Engineer: The target is a DUF4296 domain-containing protein from Cytophagales. The site is a largely helical surface, and the binder is an antibody Fv.

Target sequence: MKKLKLIIPIVIFLVSCGKNKLPEGILDEDKMVSVLIDIHIAEGLVSTLPINYDSSRTMYPMFENEVFRKHNVADSVFHRSLEYYLANPRIIDRIYARTIDSLNVIEKSGNTKETDDLPQ

Starting Fv: VH: QVQLQQSGPRLVRPSQTLSLTCAISGDSLTSKVMYWSWIRQSPSRGLEWLGRTYYRSRWRNEYAVSVKSRITVNPDTSRNQFTLQLNSVTPEDTALYYCARGFQIPRIPYPDYWGQGTLVTVSS VL: QSALTQPASVSGSPGQSITISCTGTSSDIGGYNIVTWYQQHPDKAPKVLLYYVSYRPSGVSSRFSGSKSGNTASLTISGLQAEDQADYHCSSLASSNTLVFGGGTKLTVL

Here is the predicted structure of the unmutated complex.
């Protein structure tokens, strides 16, 4: 009477292994936001520099590289991550909504020091 | 799918105001990542960025120095569209006018979507 | 007048390489490294080929490459093909957060 119970366990893994699955070397959204905030602050700082500053050194990339050093992020990783998120307008818009909201808070809660001005 | 659809008159008399409209579908005019721009192209000047509008807690505008005294770019959030007004036009304002979307991201300020273009002739 | 200077025309034969220059100032190309190249076929809007001097968007052929030295950016097209016959434009971010364009270069493929 029994069995035959050879129960073939078709174990359906209902675990969503793909949730938040990013390709290797892609920054997550939180990290992207943190880096982008500082990129915009750096762009604002460069815009206040004298135009006749040492032209043998390209100033914007120097400030941008300091942001990457602060966040321990390689330039190539930031570049690939940016391209990854640009391929999905809804995601990049969400990242930028957070980025701009943080920049607006910094502008309103900061003092009048020029280094705290948001880029335009 | 993002699409920019232009409309407006193709013939404008000298000294009048050129007015064009760009309607947006597949995106929102109030997107915090986007610039909404006008660019024109003529044989004598090539591509010429005219200006943009964007939303960052309030509407902001930036205009090219060459047209700053005559240009206005206005958002219309209720219709999800933005307009170009260029006052006191001359025959030198004859050009193919494009609206365009671009990113506020410093590395990529270029437009990724363009309207179909509107050839505007300024002539009496 | 265009803010950036490009040659009016260049030509090349299929399979060869050509280079198009774009010269600005320390207030744009020299100061920012934010240079974009566009390809424009007749009756079409421009399409981006390269940004930030040398980066290719997804779907752009590796035959297109870019470089910059001082105030001059360069677009190089290798393995020239008939469909590369088009107008090519450069642009740069400039001081006061504005965008400036070159006058355009007509490429003829012989």
């Amino acid at each position: 009477m029994k069995k035959l119970k050879l129960i073939i366990p078709i174990v359906i893994f209902l675990v969503s292994c793909g949730k938040n699955k990013l390709p290797e070397g892609i920054l997550d959204e939180d990290k992207m936001v943190s880096v982008l905030i500082d990129i915009h602050i750096a762009e604002g700082l460069v815009s206040t520099l004298p135009i006749n500053y040492d032209s043998s050194r390209t100033m914007y990339p120097m400030f941008e590289n300091e942001v990457f050093r602060k966040h321990n992020v390689a330039d190539s990783v930031f570049h690939r991550s940016l391209e990854y998120y640009l391929a999905n307008p809804r995601i990049i818009d969400r990242i930028y909504a957070r980025t701009i909201d943080s920049l607006n808070v910094i502008e309103k809660s900061g003092n009048t020091k020029e280094t705290d001005d948001l880029p335009q | 799918q993002v699409q920019l659809q232009q409309s407006g008159p193709r013939l404008v008399r000298p000294s009048q105001t050129l007015s064009l409209t760009c309607a947006i579908s597949g995106d929102s005019l109030t997107s915090k990542v986007m610039y909404w721009s006008w660019i024109r192209q003529s044989p004598s000047r090539g591509l010429e960025w005219l200006g943009r509008t964007y939303y960052r807690s309030r509407w902001r505008n930036e205009y090219a120095v060459s047209v700053k005294s005559r240009i206005t770019v206005n958002p219309d959030t209720s219709r999800n569209q933005f307009t170009l007004q260029l006052n006191s036009v001359t025959p030198e304002d004859t050009a193919l006018y494009y609206c365009a979307r671009g990113f506020q991201i410093p590395r990529i300020p270029y437009p990724d979507y363009w309207g179909q273009g509107t050839l505007v002739t300024v002539s009496s | 007048q265009s803010a950036l200077t490009q040659p009016a025309s260049v030509s090349g034969s299929p399979g060869q390489s050509i280079t198009i220059s774009c010269t600005g100032t320390s207030s744009d190309i020299g100061g920012y490294n934010i240079v974009t190249w566009y390809q424009q076929h007749p009756d079409k809007a421009p399409k981006v080929l390269l940004y930030y001097v040398s980066y290719r968007p997804s779907g752009v052929s590796s035959r297109f490459s870019g470089s910059k030295s001082g105030n001059t950016a360069s677009l190089t097209i290798s393995g020239l093909q008939a469909e590369d016959q088009a107008d090519y434009h450069c642009s740069s971010l400039a001081s006061s957060n504005t965008l400036v364009f070159g006058g355009g270069t007509k490429l003829t493929v012989l």

Analyst: The structures and binding effects discussed here are computed predictions, not experimental results. Numbering is sequential along each chain. H: and L: mark the binder's heavy and light chains, and target residues have no prefix.

At the start, CDR-H3 lies against I39, L82, L86 and Y96, with H:R107 forming salt bridges to E64 and D75. CDR-H1 meets the helix bearing D93 and D101, while CDR-L1 sits around Y60.

Engineer: What does H:S31R do in CDR-H1?

Analyst: It is predicted to boost binding. Serine hydrogen-bonds to D93, whereas arginine rests against that aspartate and forms a salt bridge. The longer, positive side chain seems to suit this acidic spot. This mutant becomes the template, the best design so far, on which further replacements are made.

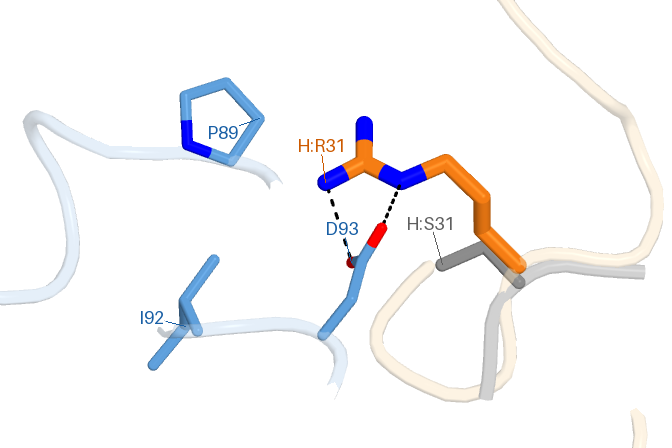
H:S31R near P89, I92 and D93, with the old side chain gray, the new one orange and target residues blue. The close-ups each come from a single predicted structure, whose polar contacts are dashed; the description keeps to bonds found in a majority of the models.

Engineer: And H:P106L in CDR-H3?

Analyst: That mutant ranks worse, so proline stays. Proline nestles against I39, H40 and E43. Leucine touches E43 and Y60 and makes a backbone hydrogen bond to E43, but leaves I39 and H40. CDR-L1 also loses contacts with V46, T58 and Y60. Proline's rigid ring may hold a loop shape that lets both chains sit well.

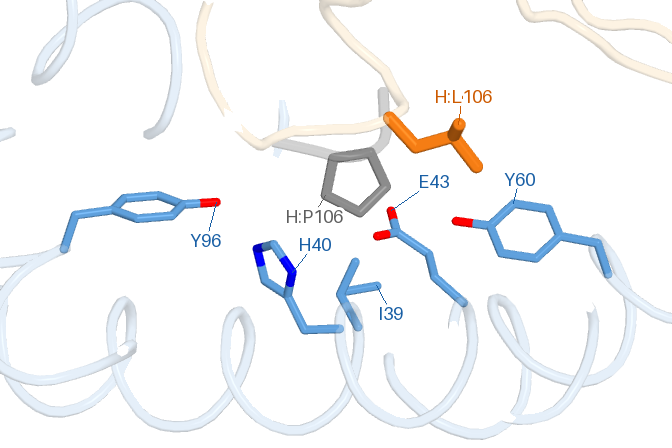
H:P106L with target residues I39, H40, E43, Y60 and Y96.

Engineer: How does H:P109K/L:N33H fare?

Analyst: Predicted affinity rises, and both replacements enter the template. In CDR-H3, H:P109 has no stable target contact, while lysine forms a salt bridge with E43. In CDR-L1, histidine touches P61 just as asparagine does. H:Q104 also gains contact with Y96, and L:Y52 with Y60. The new charge pair is a plausible cause, but this mutant cannot separate the two replacements.

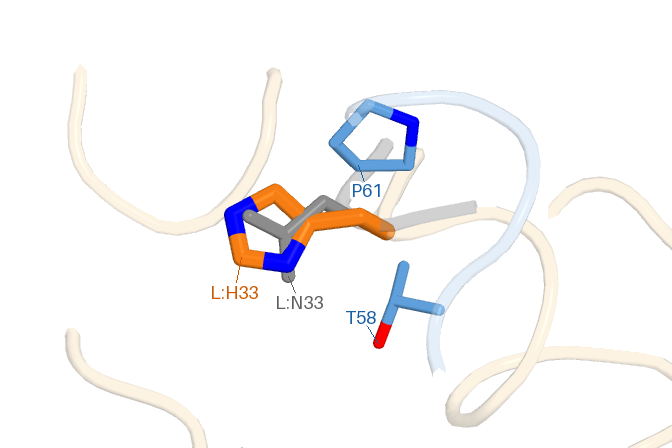
L:N33H beside T58 and P61.

Engineer: What about H:R31S/H:P106G/L:S96N?

Analyst: It is a poorer predicted binder and is set aside. Serine gives up the D93 salt bridge, and glycine only grazes E43, Y60 and E64, where proline sits against I39, E43 and Y60. Position L:96, in CDR-L3, has no lasting contact either way. The Fv shifts, picking up P89 while losing contacts at F68, Y96 and I100. No single replacement can take the blame.

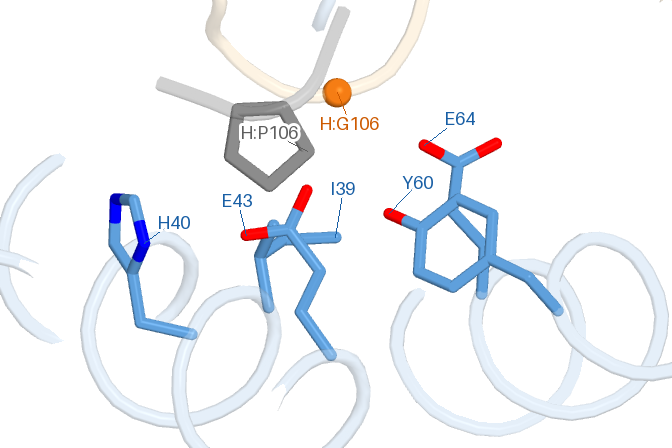
H:P106G among I39, H40, E43, Y60 and E64.

Engineer: What happens with L:I34F in CDR-L1?

Analyst: It ranks about the same, and the template keeps isoleucine. Phenylalanine retains the Y60 contact and also reaches E43. Heavy-chain contacts are traded, with gains at H40 and I92 and losses at Y60, F68 and I100, so the extra bulk appears to bring no net benefit.

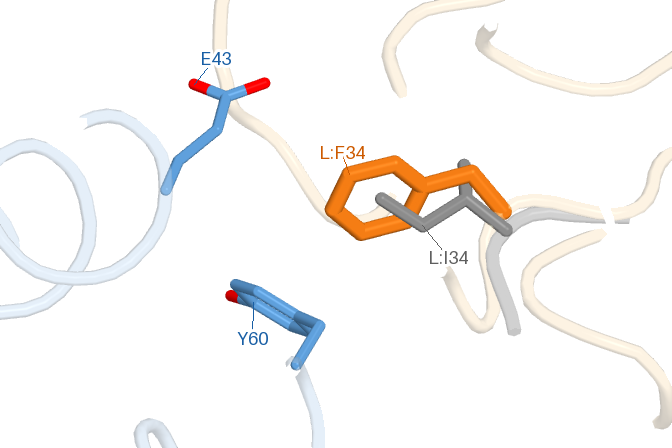
L:I34F next to E43 and Y60.

Engineer: And H:P106L/L:Y32M?

Analyst: This mutant scores far below the template and is dropped. In the template, H:P106 touches I39, E43 and Y60, and L:Y32 in CDR-L1 leans on V46. The mutant cannot be placed reliably on the target, so its contacts offer no explanation. H:P106L is unfavorable alone in an earlier template, but the methionine's share is unknown.

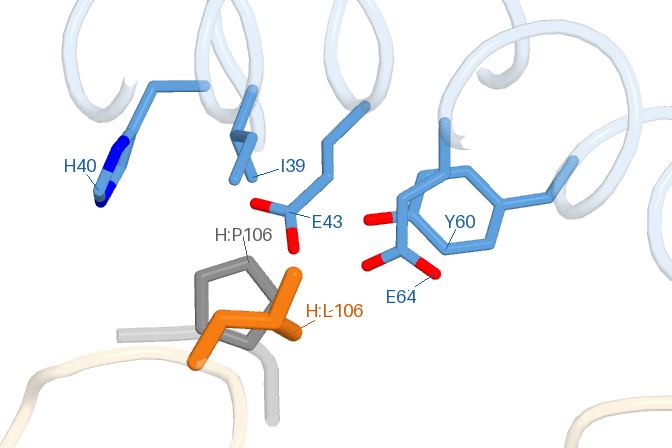
H:P106L shown with I39, H40, E43, Y60 and E64.

Engineer: How does H:R31K compare?

Analyst: It is predicted to diminish binding, so arginine remains. Lysine keeps the charge but makes no persistent target contact, losing the hold on D93. Contacts with Y60, F68 and I100 also lapse elsewhere. Positive charge alone seems insufficient, and arginine's broad, flat end group may settle against D93 more readily.

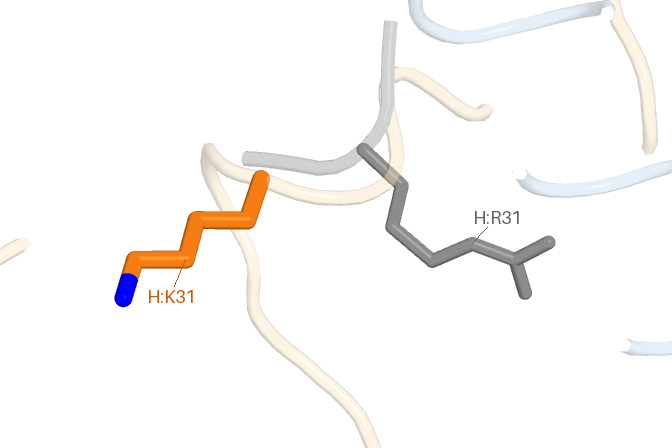
H:R31K, with the old binder laid onto the new pose and no target residue close enough to draw.

Engineer: What does L:G31S do in CDR-L1?

Analyst: Predicted affinity is essentially unchanged, and glycine stays. Its backbone hydrogen-bonds to the backbones of M59 and Y60, and serine keeps the Y60 bond. A small side chain is probably tolerated because this contact runs through the main chain.

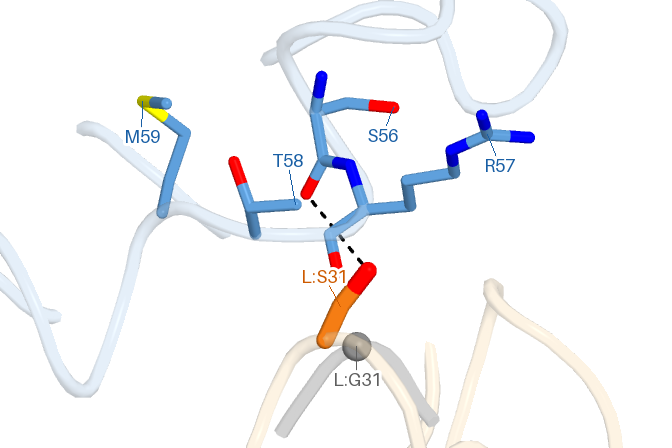
L:G31S alongside S56, R57, T58 and M59.

Engineer: And L:H33N/L:Y55F?

Analyst: The mutant ranks level with the template, which stays as it is. Asparagine touches P61 as histidine does. In CDR-L2, phenylalanine keeps tyrosine's contact with H79 but lacks the hydroxyl that bonds to D75. That bond and the histidine both look dispensable. This hints, without proving it, that H:P109K matters more in the earlier pair.

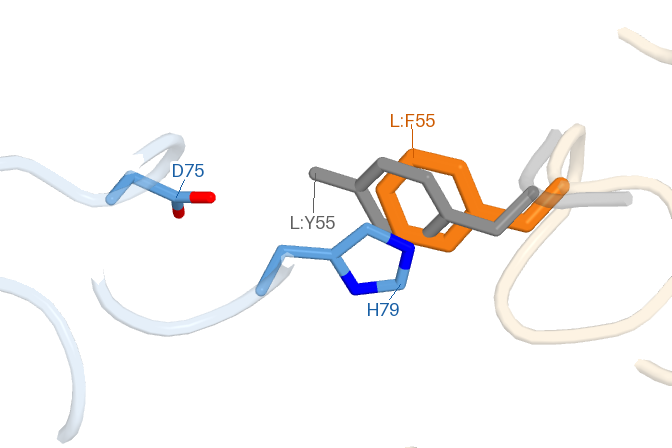
L:Y55F near D75 and H79.

Engineer: What about H:R31S on its own?

Analyst: Predicted affinity falls sharply, and arginine is retained. Serine only brushes D93, with no salt bridge, and CDR-H3 contacts move toward L36, H40 and I92 and away from Y60 and F68. This supports the value of substantial contact at D93. The drop is larger than in the triple mutant containing the same replacement, so effects may not simply add.

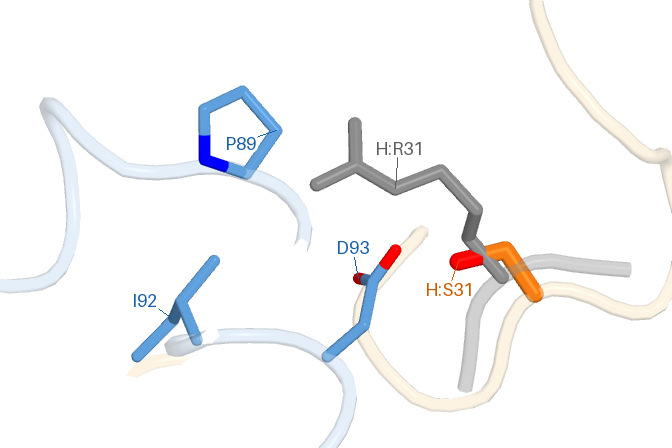
H:R31S with P89, I92 and D93.

Engineer: How does H:Y35L/H:Q104I/H:I108Y turn out?

Analyst: It is a better predicted binder and becomes the template. In CDR-H3, isoleucine at H:104 gives up glutamine's hydrogen bond to Y96 but lies against both Y96 and H40. At H:108, isoleucine touches only L86, while tyrosine spans L82, E83 and L86 and hydrogen-bonds to E83. Position H:35, in CDR-H1, has no stable contact before or after.

Fuller coverage of these helices may outweigh H:R107 losing touch with F68 and F78, though the credit belongs to the three replacements together.

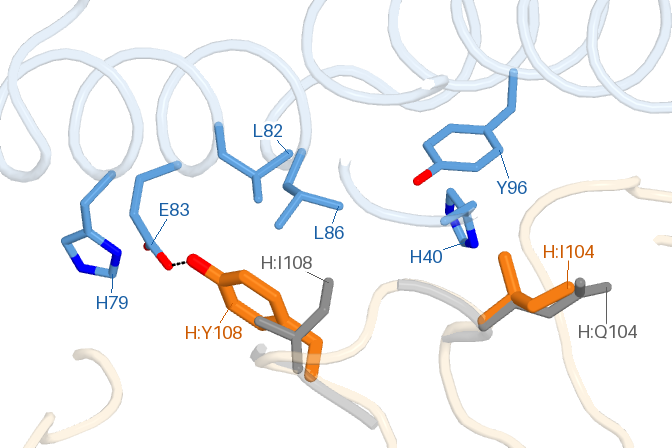
H:I108Y and H:Q104I with H40, H79, L82, E83, L86 and Y96.

Engineer: And H:I105V, in the same CDR-H3 stretch?

Analyst: It scores below the template, so isoleucine stays. Valine keeps the L82 and Y96 contacts and adds L86, so its own contacts do not explain the result. Elsewhere, alongside some gains, H:I104 leaves H40, H:P106 leaves Y60, and H:K32 loses its salt bridge to D101. The shorter side chain may change how the loop sits.

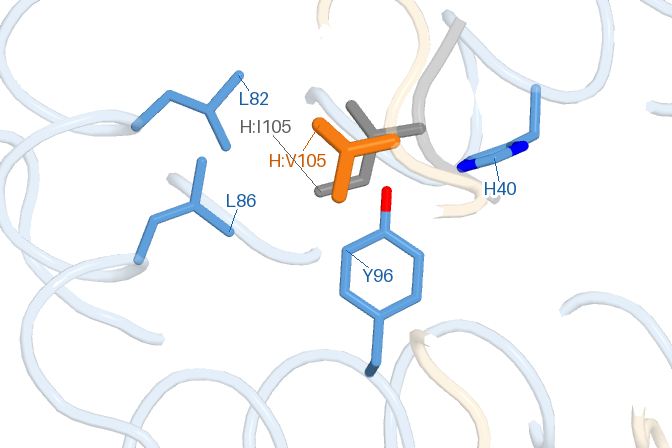
H:I105V among H40, L82, L86 and Y96.

Engineer: What happens with H:I104E/H:P106A/L:H33N?

Analyst: The combination ranks worse and is not kept. Glutamate hydrogen-bonds to Y96 but loses isoleucine's close fit with H40 and Y96. Alanine only skims I39, E43 and L82, and asparagine keeps P61 but not T58. The backbone bond from L:G31 to Y60 also disappears. Looser CDR-H3 packing is a plausible cause, though the individual effects are unresolved.

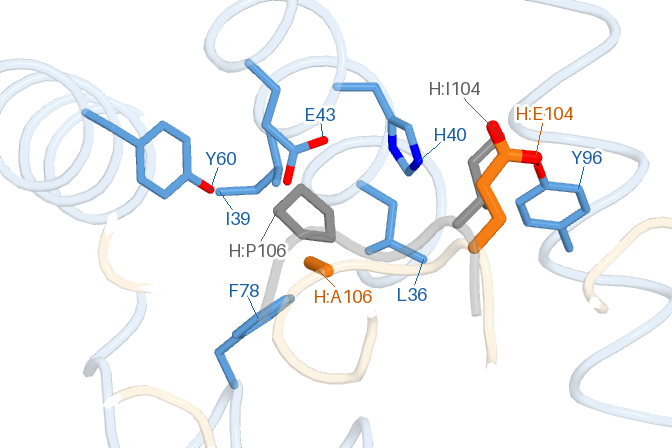
H:P106A and H:I104E with L36, I39, H40, E43, Y60, F78 and Y96.

Engineer: How about H:R31Y/L:H33S?

Analyst: Predicted binding holds about steady, and the template is unchanged. Tyrosine cannot form arginine's salt bridge, but it lies against D93 and P89, while the backbone of H:K32 gains a hydrogen bond to D93. Serine at L:33 keeps P61 and loses T58. In this pairing, a broad aromatic side chain at H:31 seems able to stand in for the charge pair.

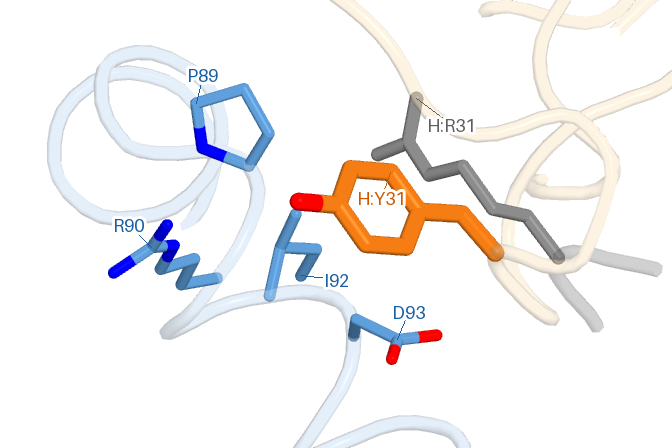
H:R31Y beside P89, R90, I92 and D93.

Engineer: What does H:K32L do in CDR-H1?

Analyst: It scores on a par with the template, which keeps lysine. Lysine touches I100 and forms a salt bridge with D101, whereas leucine rests on A97 and I100. Nonpolar contact may compensate, or the salt bridge may contribute little, as is common for charge pairs exposed to water.

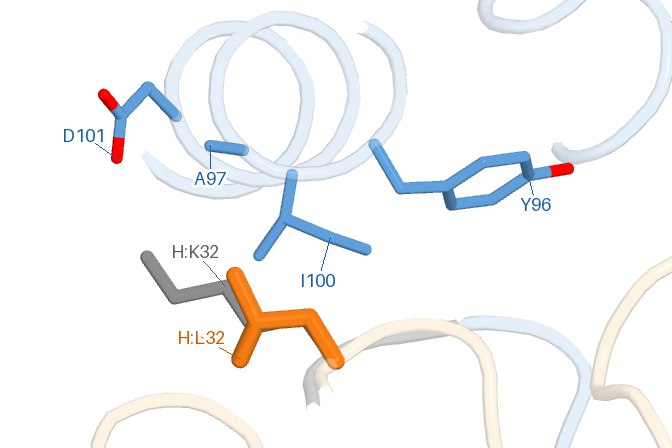
H:K32L near Y96, A97, I100 and D101.

Engineer: And H:Y108P/L:Y32D?

Analyst: This pair is predicted to diminish binding greatly and is discarded. It removes the tyrosine covering L82, E83 and L86, along with the one against V46. No trustworthy bound arrangement emerges, so the new contacts are unknown. Proline could distort CDR-H3, and aspartate could put a charge beside nonpolar V46, but neither effect is isolated.

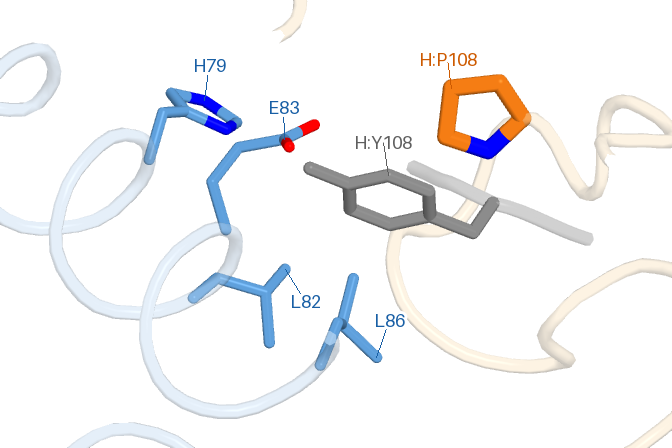
H:Y108P with H79, L82, E83 and L86.

Engineer: Which design is best overall?

Analyst: The template carrying H:S31R/H:Y35L/H:Q104I/H:I108Y/H:P109K/L:N33H. It ranks far better than the starting Fv, and its interface is predicted with confidence.

Final Fv: VH: QVQLQQSGPRLVRPSQTLSLTCAISGDSLTRKVMLWSWIRQSPSRGLEWLGRTYYRSRWRNEYAVSVKSRITVNPDTSRNQFTLQLNSVTPEDTALYYCARGFIIPRYKYPDYWGQGTLVTVSS VL: QSALTQPASVSGSPGQSITISCTGTSSDIGGYHIVTWYQQHPDKAPKVLLYYVSYRPSGVSSRFSGSKSGNTASLTISGLQAEDQADYHCSSLASSNTLVFGGGTKLTVL

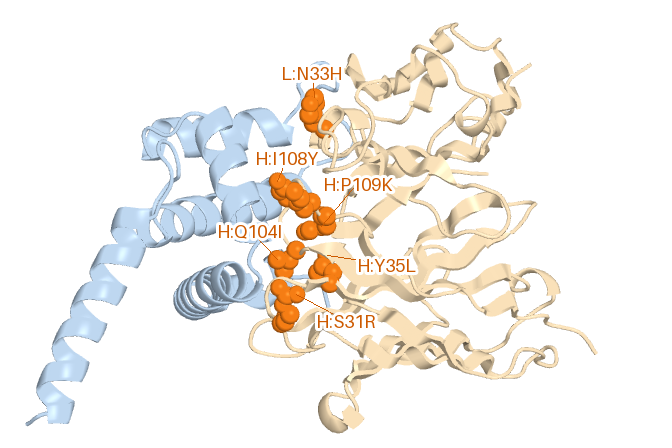
The whole final complex, with the target pale blue, the binder pale orange and side chains that differ from the start as orange spheres.

Engineer: What does this target want from a binder?

Analyst: The predictions favor a closely fitted, largely nonpolar CDR-H3, with positive side chains reaching the nearby acids. H:F103, H:I104, H:I105 and H:Y108 cover H40, L82, L86 and Y96, with the tyrosine also bonding to E83, and H:P106 fits against I39, E43 and Y60. H:R107 pairs with E64 and D75, and H:K109 with E43. At H:31, they favor a large, flat-ended side chain against D93: arginine has the clearest support, and tyrosine is a possible alternative.

The light chain holds the Y60 region through the L:G31 backbone, L:I34 and L:Y52, with L:Y32 on V46. There appears to be some latitude at H:32, L:31, L:33, L:34 and L:55.

The predictions argue against serine or lysine at H:31 and against shortening H:I105. Every mutant that replaces H:P106 ranks worse. Replacing L:Y32 or putting proline at H:108 also looks risky, although that evidence comes only from combined replacements.